Side-chain replacements in a minibinder against a DsrE family protein

The target is a DsrE family protein from Candidatus Nanohaloarchaea.

Target sequence: MSNIIFYFRQVIYPMKTVFHLSTDSSDKVSEMLGNIKNLWDDDGVDMESTAAVLNADAVKIAEKESEASEFLEPMIEAGLDLKICSNSLSGIEADRDEMIEGIEVVSSGVGELNRLQEDGYNYIRI

Starting binder: MKTARERLEELLIEVKEEGSEGQVKLILDFIELMRSNGNDDAESYEFPVRVARRILERERARQ

All structures here are models, and every effect on binding is predicted from them rather than measured.

Candidate 1. Binding is examined for R54Y, and the prediction is a large loss relative to the starting design, which remains the reference. On binder helix 3, R54 forms salt bridges with target E70 and E73 and rests against P74. The tyrosine variant cannot be placed reliably, plausibly because a neutral ring cannot pair with these acids.

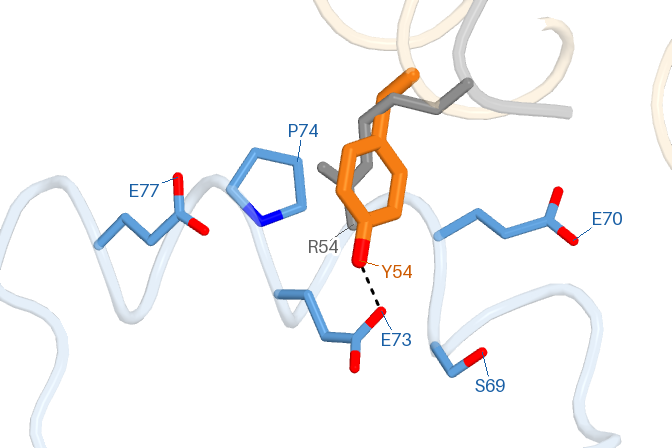
R54Y near target E70, E73 and P74, with the old side chain gray, the new one orange and target residues blue. The close-ups each come from a single predicted structure, whose polar contacts are dashed; the discussion ignores those that don't recur across predictions.

Candidate 2. The predicted outcome of L26M with F47Y is a loss of binding. L26, on helix 2, lies against target S30, L33, A68 and F71; F47, on helix 3, meets target K37, F71, P74 and M75. The variant's position is uncertain. A more flexible chain or an added hydroxyl could disturb this largely nonpolar contact, but their effects cannot be separated.

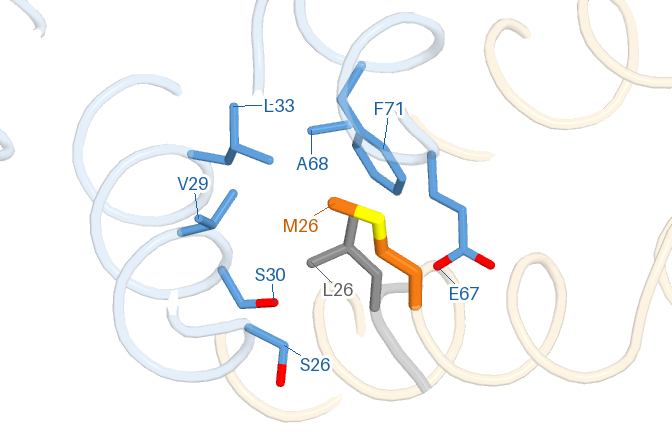
L26M near target S30, L33, A68 and F71.

Candidate 3. The L33S variant is predicted to bind better and becomes the reference. Serine keeps this helix 2 position's backbone hydrogen bond to target N38 but gives up leucine's packing on E31 and G34. Binder K25 also loses its salt bridge to target D27. A small polar residue may suit these polar surroundings, though the lost contacts do not explain a gain.

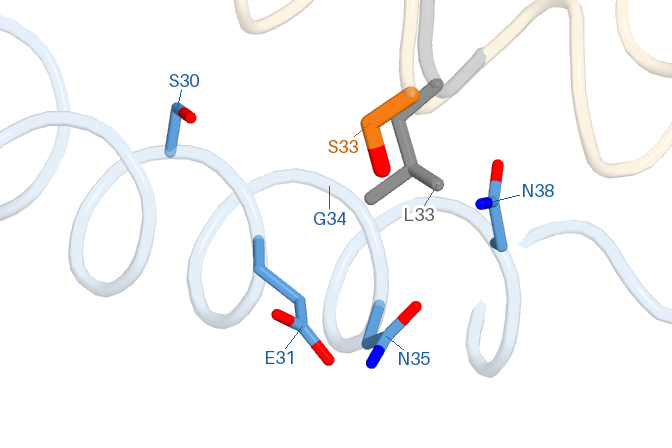
L33S near target E31, G34 and N38.

Candidate 4. For K25I, modeled binding falls far below the reference. On helix 2, lysine only grazes target S26 and D27, and isoleucine only S26. Such faint contacts hardly explain the loss, although a positive charge near D27 may help even without a steady salt bridge.

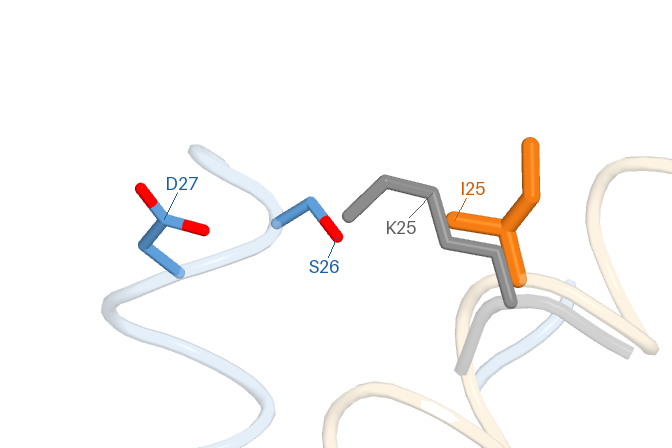
K25I near target S26 and D27.

Candidate 5. The outcome of Q23H is a predicted gain, and it is carried forward. Both side chains lean from helix 2 onto target E67. Elsewhere, binder M34 gains packing on target K37 and binder N39 on target D41, while binder R54 loses a salt bridge to target E77. The ring may help seat the binder, but its own contacts show no clear cause.

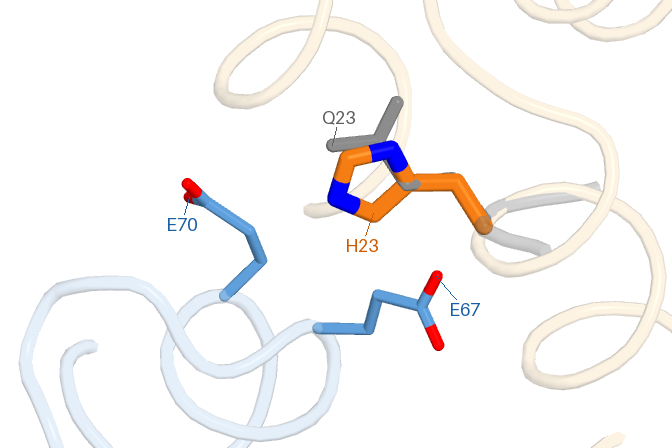
Q23H near target E67 and E70.

Candidate 6. The N39Q variant is dropped, with weaker predicted binding. In the loop after helix 2, asparagine hydrogen-bonds to target N38 and D41. Glutamine keeps the D41 bond but merely touches N38, and binder S33 loses its bond to N38 too. The extra methylene probably overshoots a closely spaced polar network.

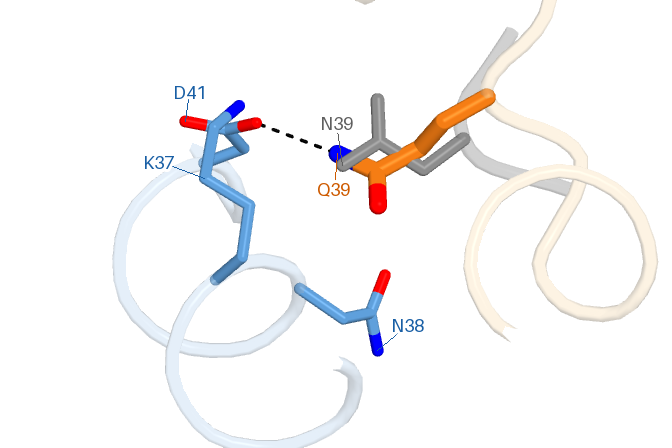
N39Q near target K37, N38 and D41.

Candidate 7. Binding is examined for F30Y, and the prediction is parity with the reference, which is retained. From helix 2, either ring covers target L33, G34 and F71, but tyrosine loses contact with K37. Binder D29 gains a hydrogen bond to target S26, while those to N38 from S33 and to D41 from N39 disappear. The hydroxyl seems tolerated without adding anything.

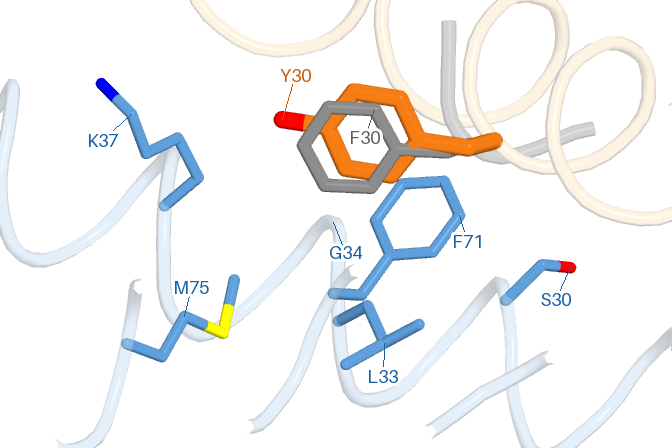
F30Y near target L33, G34, K37 and F71.

Candidate 8. The predicted outcome of F47I is a large loss of binding, with no dependable model of the complex. Phenylalanine spans target K37, F71, P74 and M75. The shorter, branched isoleucine presumably cannot cover that patch, so hydrophobicity alone appears insufficient.

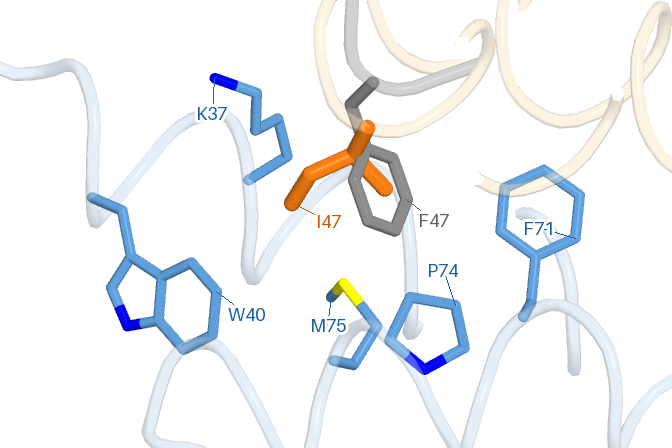
F47I near target K37, F71, P74 and M75.

Candidate 9. The L26T variant is set aside, as its predicted binding is much worse. Leucine reaches target S30, E67, A68 and F71, whereas threonine retains only E67 and F71. Being shorter and partly polar, it likely leaves this site underfilled.

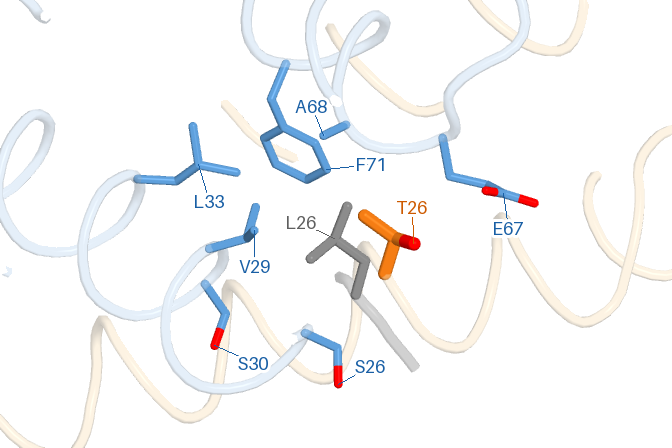
L26T near target S30, E67, A68 and F71.

Candidate 10. For S44I, the model indicates a loss relative to the reference. Serine, on helix 3, hydrogen-bonds to target D41; isoleucine has no hydroxyl and makes no lasting target contact. Binder N39 also loses its hold on D41, suggesting that these polar contacts support one another.

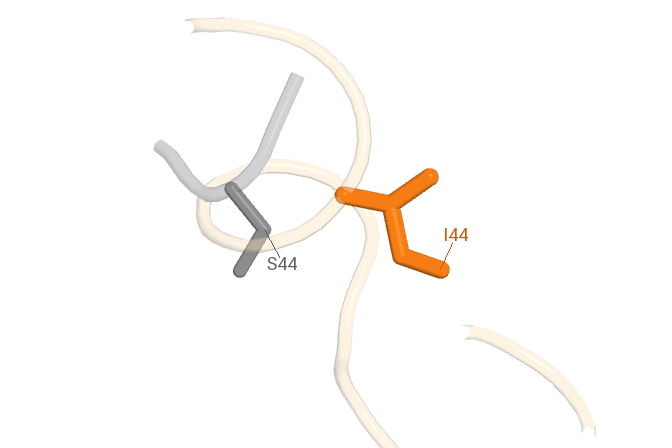
S44I, with the old binder laid onto the new pose and no target residue close enough to be drawn.

Candidate 11. The outcome of I27L is a gain in predicted binding, making it the reference. Either isomer on helix 2 rests on target F71. With leucine, binder L26 additionally reaches target V29 and L33, and binder K25 regains its salt bridge to target D27. Moving the branch away from the backbone favors helical geometry and may let these neighbors settle better.

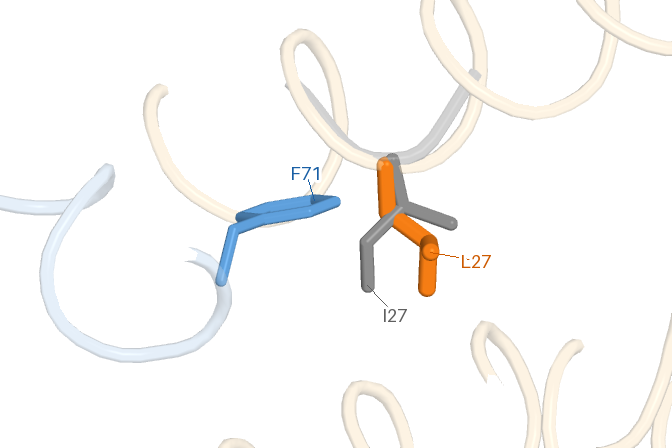
I27L beside target F71.

Candidate 12. The variant combining N39Q and R54K is predicted to bind worse and is discarded. Glutamine again loses the hydrogen bond to target N38. Lysine keeps the salt bridge to target E73 and the packing on E70 and P74, but lacks arginine's salt bridge and backbone hydrogen bond to E70. N39Q is a plausible cause, given candidate 6, though this pair cannot settle the matter.

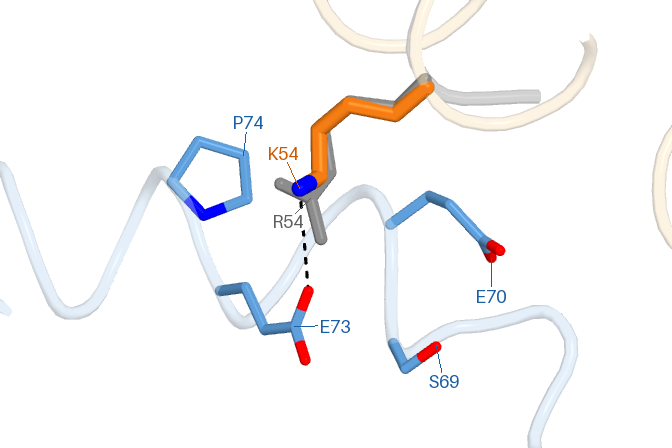
R54K near target E70, E73 and P74, in the variant that also carries N39Q.

Candidate 13. Binding is examined for R54K alone, and the prediction is parity, so the reference stands. Lysine again pairs with target E73 and loses the polar links to E70, which binder H23 now hydrogen-bonds. Set beside R54Y, this suggests that a flexible, positively charged side chain is what matters here. It also points to N39Q as the liability in candidate 12.

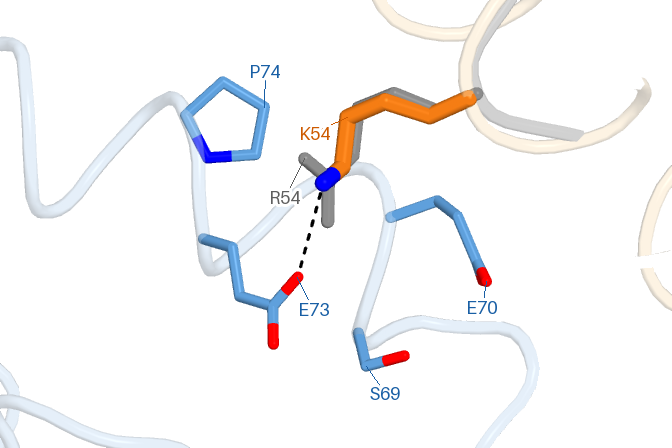
R54K near target S69, E70, E73 and P74.

Candidate 14. The predicted outcome of R58L is a severe loss of binding. From helix 3, arginine forms salt bridges with target E65 and E70 and hydrogen bonds with S69 and the K64 backbone. Leucine can supply none of these, which probably explains why the variant has no trustworthy placement.

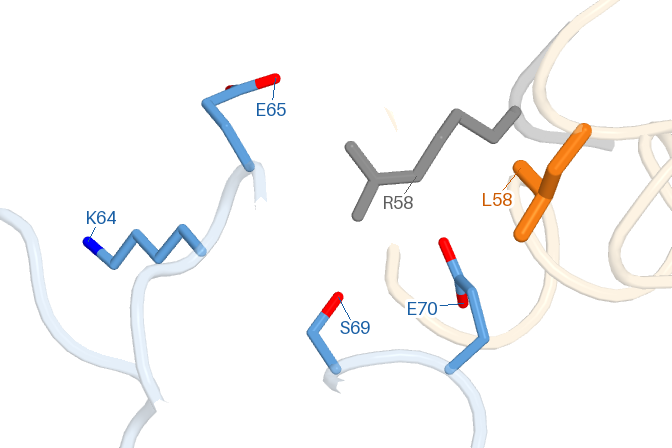
R58L near target K64, E65, S69 and E70, with the variant laid onto the earlier design's pose.

Candidate 15. The S44D variant is not kept, since its computed binding is weaker. The backbone hydrogen bond to target K37 survives, but serine's bond to target D41 gives way to a close approach of like charges. Binder N39 loses D41 as well. Together with S44I, this suggests a need for a small, neutral hydrogen-bond donor.

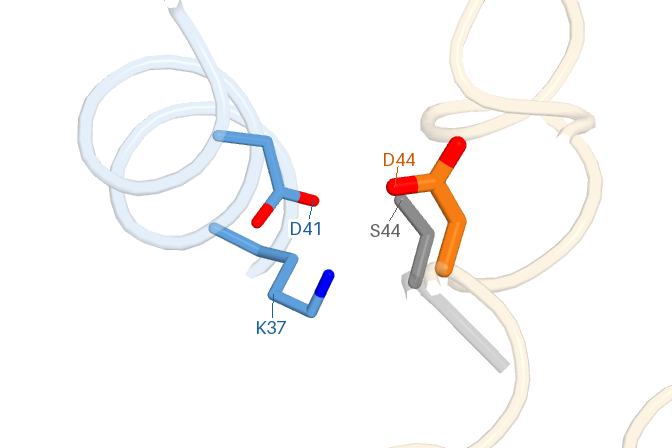
S44D near target K37 and D41.

Candidate 16. For F30L with R50E, the prediction is a gain over the reference, and both are kept. Leucine holds target K37 and F71 but releases L33 and G34. On helix 3, glutamate gives up arginine's salt bridge to target E77 and scarcely reaches P74. Meanwhile, binder S20 gains a hydrogen bond to target E67, and binder H23 one to target E70. These also appear in candidate 13 without a gain, so the cause is unclear, and neither replacement can be credited alone.

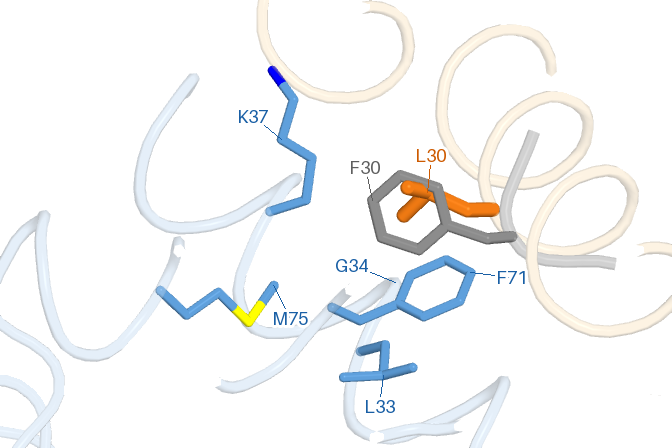
F30L near target L33, G34, K37 and F71, in the variant that also carries R50E.

The best design is candidate 16, which carries Q23H, I27L, F30L, L33S and R50E. Its modeled interface is confident, and its predicted binding is far better than that of the start.

Final binder: MKTARERLEELLIEVKEEGSEGHVKLLLDLIESMRSNGNDDAESYEFPVEVARRILERERARQ

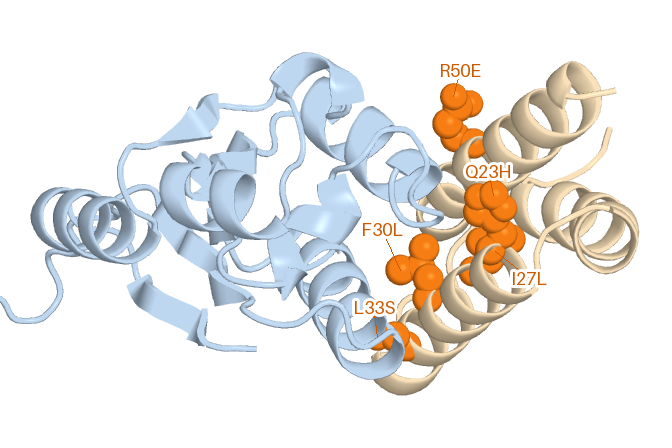
The final complex, with the target pale blue, the binder pale orange and side chains that differ from the start as orange spheres.

The predictions favor a nonpolar center around target F71, built from leucines at binder positions 26 and 27 and phenylalanine at 47. Position 30 accommodates phenylalanine, tyrosine or, alongside R50E, leucine. The target's acidic stretch of E65, E70 and E73 calls for arginine at binder position 58 and arginine or lysine at 54, with histidine at 23 beside target E67. Binder K25 is best kept near target D27. Around target N38 and D41, the models prefer the short, neutral polar side chains of binder S33, N39 and S44.

They disfavor shorter, beta-branched residues at binder positions 26 and 47, hydrophobic replacements for the charges at 25, 54 and 58, a longer amide at 39, and a bulky nonpolar or acidic side chain at 44.